Q: The target is the cytoplasmic PAS domain of CitA from Geobacillus thermodenitrificans.

Target sequence: GSPEEIGLLYQEKQAILEAIREGIVAINQEGTITMVNQTALKLLGYDNERNVLGTPILQLIPHSRLPEVIRTGQAEYDDEMVLGGETVIADRIPIKNKQGRVIGAVSTFRNK

Starting binder: MTTVKELKELILKVVKLVEKKEGVKIDEKKIKVDEDDENPAKDILIAILVALLWFLENGKEYGSDPLTFSADGQEVVVELYDVDEN

Folding the sequences together gives this model.
């Protein structure tokens, strides 16, 4: 698509992500961050998703269990952790293709 | 906290955007999540939404295999169908 179409699509994606009040971080199979909303950015101490998108999750969240969810294909719930100096509850959901291969995973973060 | 209702509304919005951009159909009525426990239901709905947003951005270049979302003993499959013109 044109640069204008790409920009509008990006804006629509971000608007939808911002409508979700929980913090959101998603990764691909390589453990690279593919999506993040403002709630998660604030928890991580970043102002802009451009400093986060495309970055290995373990570089930003060294104890993230999202790579483990990629490896096991098993969701995790109600994990209390500290993120950016705040206590949050993390849930982790794998995304699988038809063959059962994990192609990505999502963390949600909410206040205790 | 985002509600299940709000998440379902966001999913319907993204479904329409994907259908329009990619020329596909998604049977959103088959996207059924067990709502007995609200938090697992919300997580699955958020995962579906994230996957659809990723597909919206990256398109058919990724392939259009059905996506499966498994959590809390349930499995949700999202299928995409090409829209025939002739």
């Amino acid at each position: 698509g044109s640069p204008e179409e790409i920009g509008l699509l990006y804006q629509e994606k971000q608007a939808i992500l911002e409508a979700i009040r929980e913090g959101i971080v998603a990764i691909n199979q390589e453990g690279t961050i593919t999506m993040v909303n403002q709630t998660a950015l604030k928890l991580l101490g970043y102002d802009n998703e451009r400093n986060v998108l495309g970055t290995p999750i373990l570089q930003l969240i060294p104890h993230s269990r999202l790579p483990e969810v990629i490896r096991t294909g098993q969701a995790e719930y109600d994990d209390e952790m500290v993120l950016g100096g705040e206590t949050v509850i993390a849930d982790r959901i794998p995304i699988k293709n038809k063959q059962g291969r994990v192609i990505g995973a999502v963390s949600t973060f909410r206040n205790k | 906290m985002t509600t299940v209702k709000e998440l379902k509304e966001l999913i319907l919005k993204v479904v329409k955007l994907v259908e329009k951009k990619e020329g596909v159909k998604i049977d959103e009525k088959k996207i059924k999540v067990d709502e007995d426990d609200e938090n697992p239901a919300k997580d699955i709905l958020i995962a579906i939404l994230v996957a659809l947003l990723w597909f919206l951005e990256n398109g058919k270049e990724y392939g259009s295999d059905p996506l499966t979302f498994s959590a809390d003993g349930q499995e949700v499959v999202v299928e995409l169908y090409d829209v025939d013109e002739n």

Every structure and outcome here is a computed prediction, not a laboratory measurement.

The first mutant has aspartate in place of Asn39, leucine in place of Ile46 and tryptophan in place of Val50. Asn39 grazes the target's Arg110, Ile46 packs against its Ile24 and Thr108, and Val50 against its Met35 and Val106. How is the favourability of binding affected?

A: It drops sharply in the prediction. Trp50 reaches more target residues, adding Ala26 and Ile95, but Leu46 shifts to Ile20 and Asp39 makes no lasting contact. The bulky ring may displace the binder's second helix, though the mutations cannot be separated.

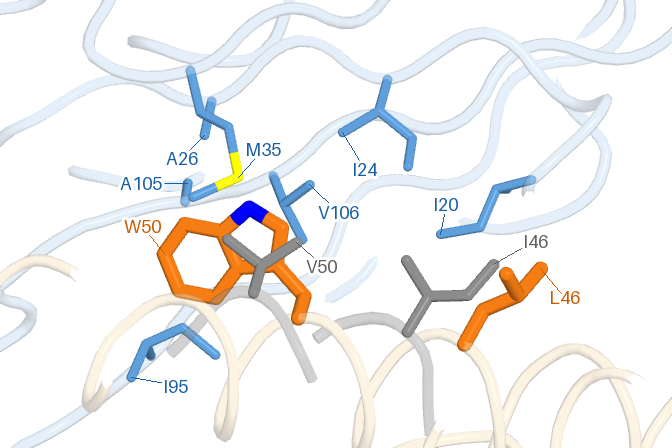
Tryptophan in place of Val50 and leucine in place of Ile46 near the target's Ile20, Ile24 and Met35, with old side chains gray, new ones orange and target residues blue. Here and below, any dashes link polar atoms that lie close in one sampled model; the discussion ignores those that don't recur across predictions.

Q: With glutamate in place of Ile46 and lysine in place of Glu57, which forms a salt bridge with the target's Lys13, does the binder bind more or less avidly?

A: Far less avidly, the prediction suggests, and it cannot place the binder with confidence. Burying a charge in a hydrophobic patch is probably costly, and Lys57 could also repel the target's Lys13.

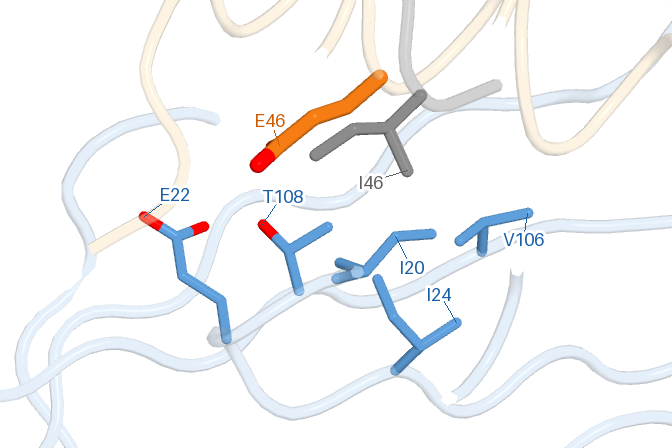
Glutamate in place of Ile46, with the target's Ile24 and Thr108.

Q: Would I regret ordering phenylalanine in place of Leu56, which rests against the target's Leu9, with aspartate in place of Glu57?

A: Not really; predicted binding is about the same. Phe56 touches the target's Leu9, Tyr10 and Lys13, and Asp57 keeps the salt bridge. The extra contact brings no evident benefit.

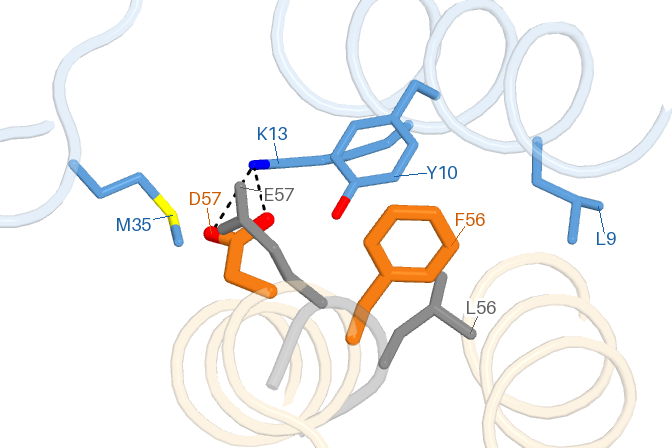
Phenylalanine in place of Leu56 and aspartate in place of Glu57, by the target's Leu9, Tyr10 and Lys13.

Q: Take arginine in place of Met1 and tryptophan in place of Thr68. Met1 contacts the target's Arg21, Glu22 and Arg110, while Thr68 pairs backbones with its Lys96. Favourable or unfavourable?

A: Neither; the prediction looks neutral. Arg1 gains a salt bridge to Glu22 but sits near the positive Arg110. Trp68 lies against the target's Asn97 and Lys98, and the binder's Ser70 takes over the pairing with Lys96. Gains and losses may cancel.

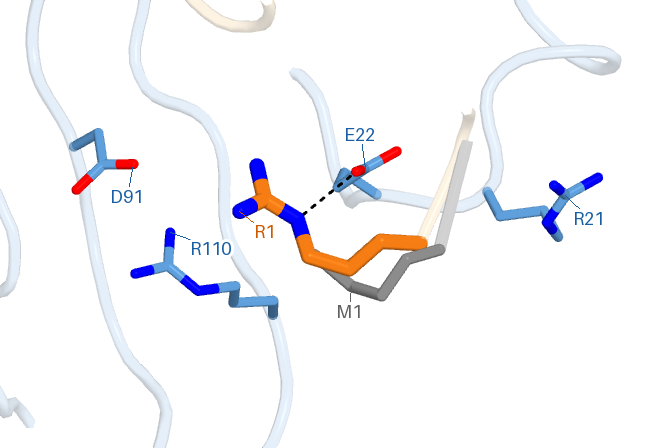
Arginine in place of Met1, near the target's Arg21, Glu22 and Arg110.

Q: Leu10 touches the target's Ala19. Asp43 lies against its Tyr77, Ile93 and like-charged Asp91, and hydrogen-bonds to Thr108. What do phenylalanine in place of Leu10 and isoleucine in place of Asp43 do to binding?

A: It is expected to be essentially unaffected. Phe10 adds the target's Ile16 and Ile20. Ile43 removes the repulsion but gives up the hydrogen bond, plausibly an even trade.

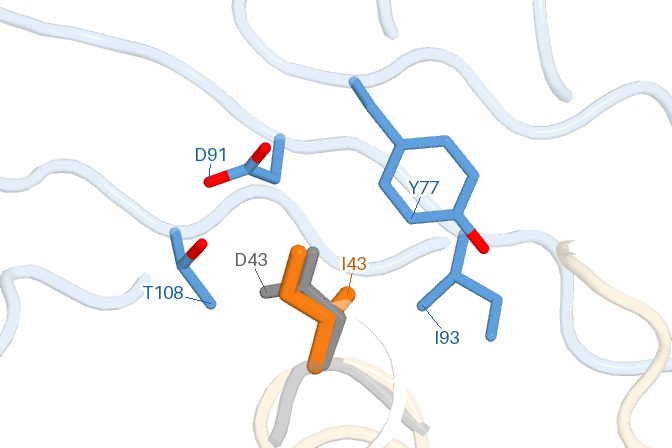
Isoleucine in place of Asp43, among the target's Tyr77, Asp91, Ile93 and Thr108.

Q: Consider leucine in place of Glu6, glutamate in place of Asp43 and leucine in place of Phe69. Glu6 forms a salt bridge with the target's Arg21, and Phe69 meets its Ile95. Is binding more or less avid?

A: Less avid, as modelled. The Arg21 bridge goes, while Leu69 still meets Ile95. Glu43 pairs with the target's Arg110 but stays near Asp91 and loses the Thr108 bond. The lost polar contacts may outweigh the new one.

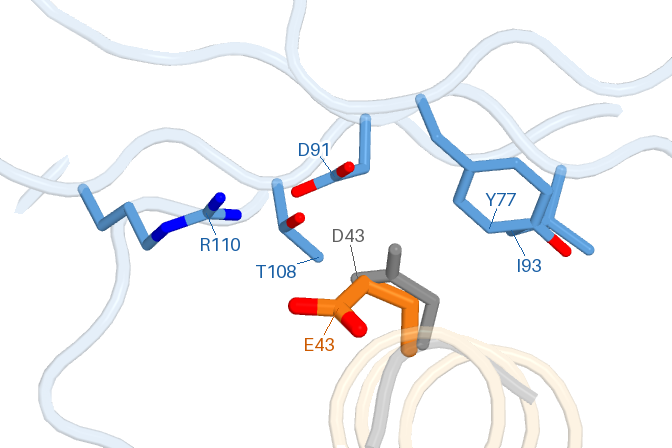
Glutamate in place of Asp43, near the target's Asp91, Thr108 and Arg110.

Q: Thr2 hydrogen-bonds to the target's Arg21 backbone and Glu22. Would I regret histidine in place of Thr2, together with isoleucine in place of Phe69?

A: Probably; predicted binding gets worse. Ile69 keeps touching the target's Ile95, but His2 only brushes Arg21, and the binder's Glu6 loses its salt bridge. Threonine's small hydroxyl side chain may help fasten this end of the binder.

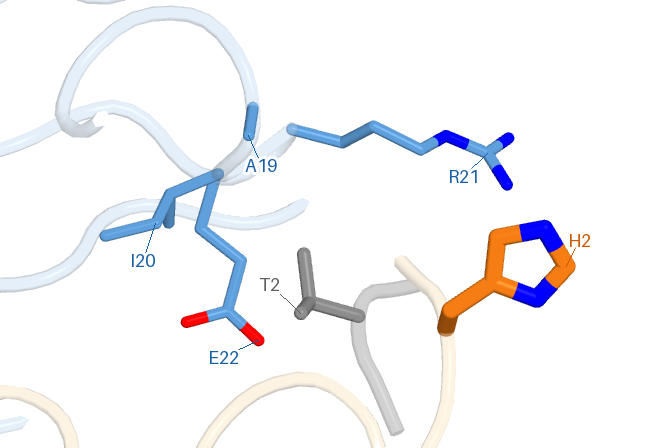
Histidine in place of Thr2, beside the target's Arg21 and Glu22.

Q: Trp54 lies on the target's Thr34 and Met35, and Pro66 pairs backbones with its Lys98. Is glutamine in place of Trp54, with glutamate in place of Pro66, favourable or unfavourable?

A: Favourable in the prediction, so this becomes the current lead and both mutations carry forward. Gln54 hydrogen-bonds to Thr34 while still touching Met35, and Glu66 preserves the backbone pairing. An amide may suit this partly polar spot better than a large ring, though either mutation could be responsible.

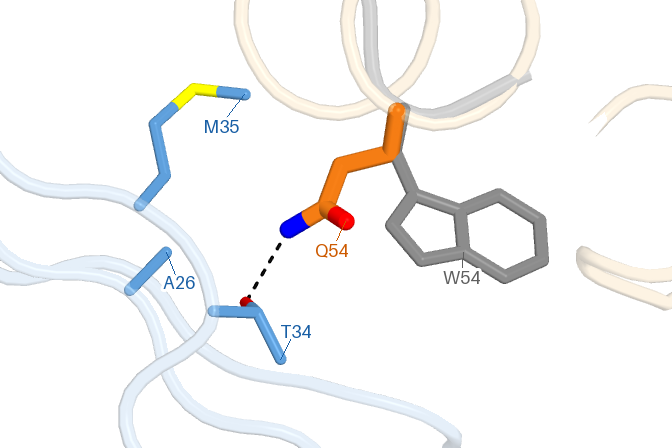
Glutamine in place of Trp54, by the target's Thr34 and Met35.

Q: How does binding respond to valine in place of Glu6, isoleucine in place of Tyr62 and tyrosine in place of Phe69? The originals contact the target's Arg21, Ile103 and Ile95, respectively.

A: It is predicted to fall steeply against the current lead. Val6 forfeits the salt bridge, Ile62 hardly reaches Ile103, and the binder's Glu66 loses its backbone bond to the target's Lys98. Tyr69 still contacts Ile95. Weakening several attachments at once may explain the drop.

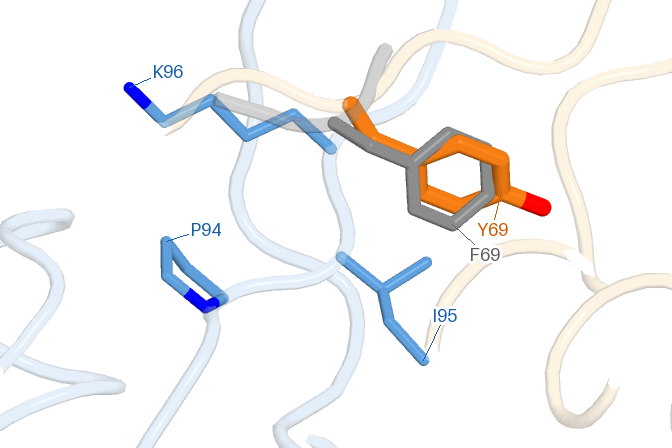
Tyrosine in place of Phe69, near the target's Pro94, Ile95 and Lys96.

Q: In the current lead, Leu10 touches the target's Ile16 and Ala19, and Leu56 its Leu9. With glutamate in place of Leu10 and isoleucine in place of Leu56, is binding more or less avid?

A: Apparently neither; modelled binding barely moves. Glu10 keeps only Ala19, and Ile56 has no persistent contact. Both positions seem tolerant, perhaps because they are peripheral.

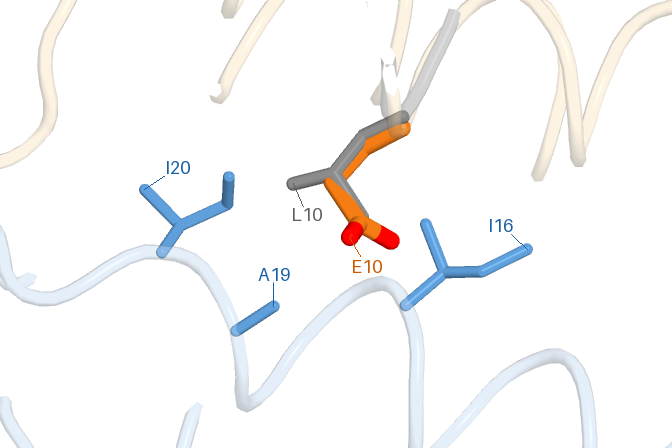
Glutamate in place of Leu10, by the target's Ile16, Ala19 and Ile20.

Q: Would I regret leucine in place of Glu57 and serine in place of Asp72? Glu57 pairs with the target's Lys13, and Asp72's backbone bonds to its Tyr77.

A: Not really; computed binding is about level. Leu57 packs against the target's Leu9 and Lys13, perhaps making up for the salt bridge. Ser72 keeps the backbone bond, which needs no particular side chain.

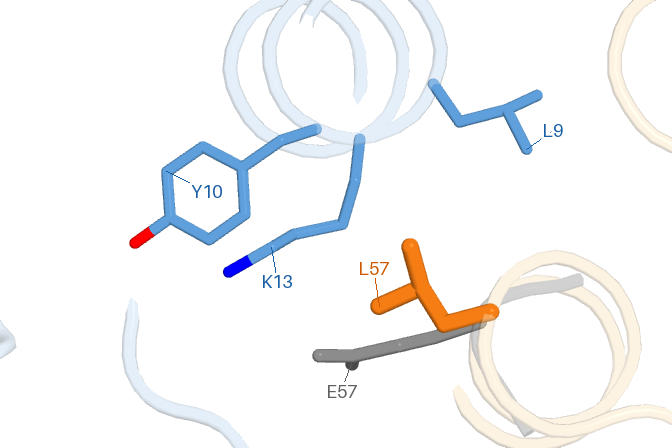
Leucine in place of Glu57, near the target's Leu9 and Lys13.

Q: Take leucine in place of Pro40, serine in place of Asp43 and phenylalanine in place of Tyr62. Pro40 now has no stable contact, Asp43 bonds to the target's Thr108 beside its Asp91, and Tyr62 touches its Ile103. Favourable or unfavourable?

A: Favourable, by prediction; this becomes the current lead, with all three carried forward. Leu40 reaches the target's Tyr77, Phe62 keeps Ile103, and Ser43 hydrogen-bonds to both Asp91 and Thr108. Unlike isoleucine or glutamate, serine removes the repulsion while keeping the Thr108 bond. That may help, but its share is not isolated.

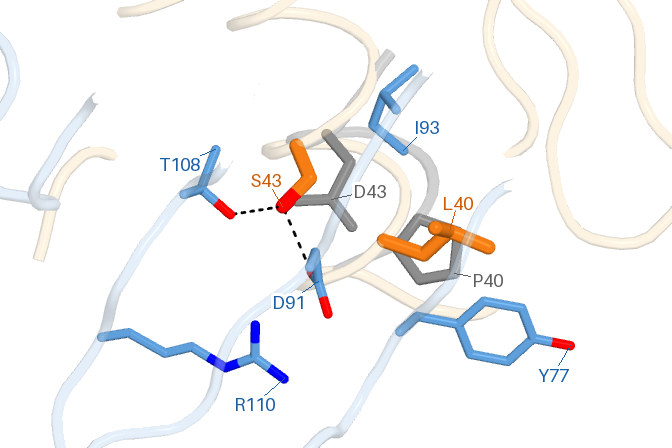
Serine in place of Asp43 and leucine in place of Pro40, near the target's Tyr77, Asp91 and Thr108.

Q: Lys42 forms a salt bridge with the target's Glu22, Ile44 grazes its Ile93, and Glu66 pairs with its Lys98. How do aspartate in place of Lys42, valine in place of Ile44 and leucine in place of Glu66 affect binding?

A: Predicted binding goes down a long way. Leu66 keeps the backbone pairing and Val44 remains marginal, but Asp42 faces Glu22 with the same charge. Turning attraction into repulsion is the likeliest cause.

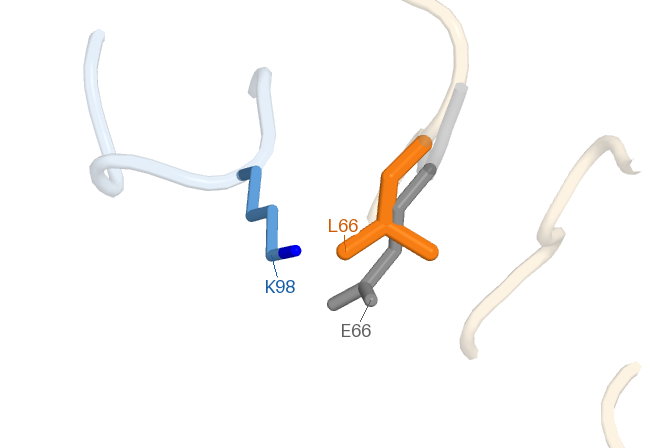
Leucine in place of Glu66, beside the target's Lys98.

Q: Ile46 now sits against the target's Ile20, Ile24 and Thr108, and Ala47 against its Ile93 and Val106. With valine in place of Ile44, valine in place of Ile46 and leucine in place of Ala47, is binding more or less avid?

A: Much less avid, the prediction says. Val44 makes no lasting contact, Val46 retains only Thr108, and Leu47 only Ile93. Shrinking one side chain while enlarging its neighbour probably spoils a close fit.

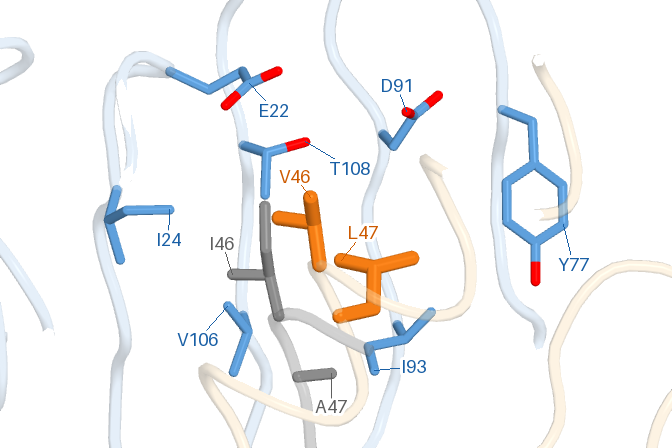
Valine in place of Ile46 and leucine in place of Ala47, near the target's Ile24, Ile93, Val106 and Thr108.

Q: Asn39 now touches the target's Arg110, and Ala71 skims its Ala75 and Ile93. Would I regret aspartate in place of Asn39 with leucine in place of Ala71?

A: Probably; binding is expected to weaken. Asp39 gains a salt bridge to Arg110 and Leu71 meets the target's Tyr77, while the binder's Ser43 and Ser64 lose contacts. These changes do not clearly explain the decline.

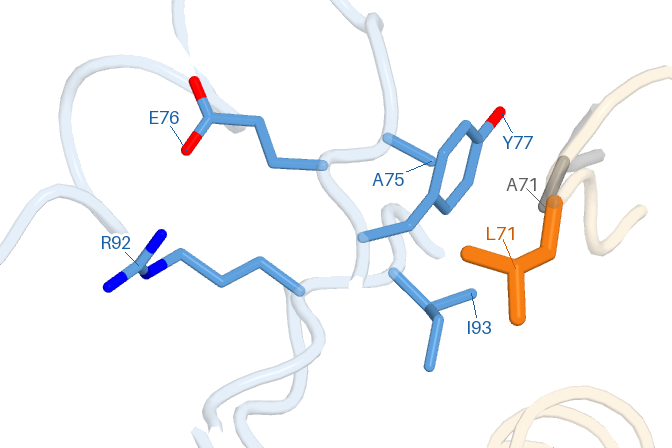
Leucine in place of Ala71, near the target's Ala75, Tyr77 and Ile93.

Q: Glu9 has no steady partner, and Ala51 touches the target's Ile95. Are lysine in place of Glu9, glycine in place of Ala51 and leucine in place of Ala71 favourable or unfavourable?

A: Neither; they are computed to be about neutral. Lys9 stays unengaged, Gly51 nearly loses Ile95, and Leu71 contacts the target's Tyr77, Asp91 and Ile93. Leucine seems tolerable here, which casts some suspicion on Asp39 in the previous mutant.

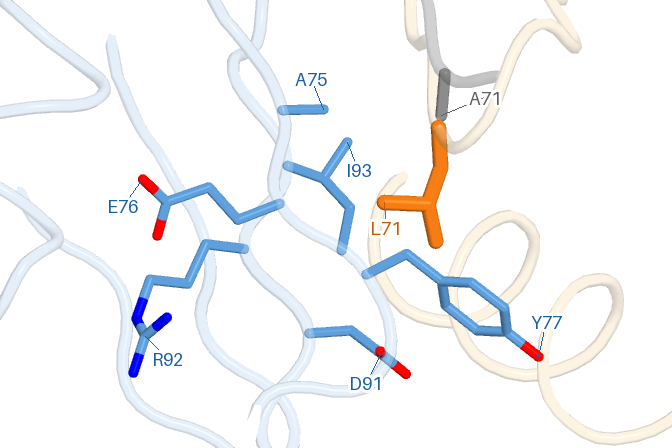
Leucine in place of Ala71, by the target's Tyr77, Asp91 and Ile93.

Q: Which design is best overall?

A: The current lead, which carries Leu40, Ser43, Gln54, Phe62 and Glu66. Its interface is modelled confidently, and it is predicted to bind better than the start.

Final binder: MTTVKELKELILKVVKLVEKKEGVKIDEKKIKVDEDDENLAKSILIAILVALLQFLENGKEFGSDELTFSADGQEVVVELYDVDEN

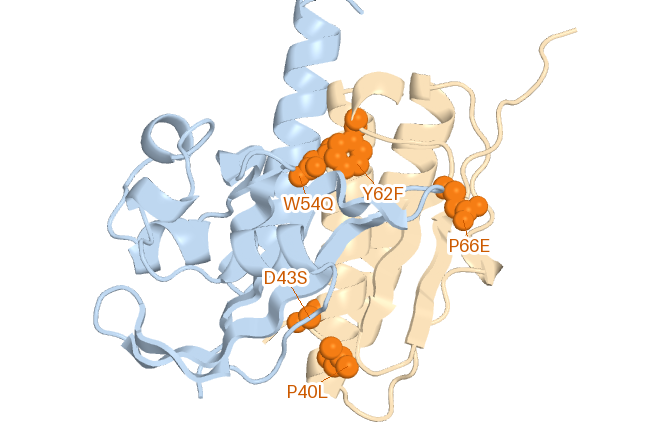
The whole final complex, with the target pale blue, the binder pale orange and side chains that differ from the start as orange spheres.

Q: What does this target want from a binder?

A: The predictions favor closely fitted hydrophobic side chains on the second helix: Ile46, Ala47 and Val50 against the target's Ile20, Ile24, Met35, Ile93 and Val106. They also favor Phe69 against its Ile95, since every mutant replacing it fares worse, although always alongside other mutations.

Around that core, they favor neutral hydrogen-bonding side chains: Ser43 for the target's Asp91 and Thr108, Gln54 for its Thr34, and Thr2 for its Arg21 and Glu22. The best design also keeps Glu6 opposite the target's Arg21, Lys42 opposite its Glu22, Leu40 on its Tyr77, and backbone pairing with its Lys96 and Lys98. Binder positions 10 and 56 look flexible, and 57 accepts an acid or leucine.

The predictions argue against resizing or charging the core, placing acids beside the target's Glu22 or Asp91, and probably aspartate at binder position 39. Extra contacts alone do not reliably improve predicted binding.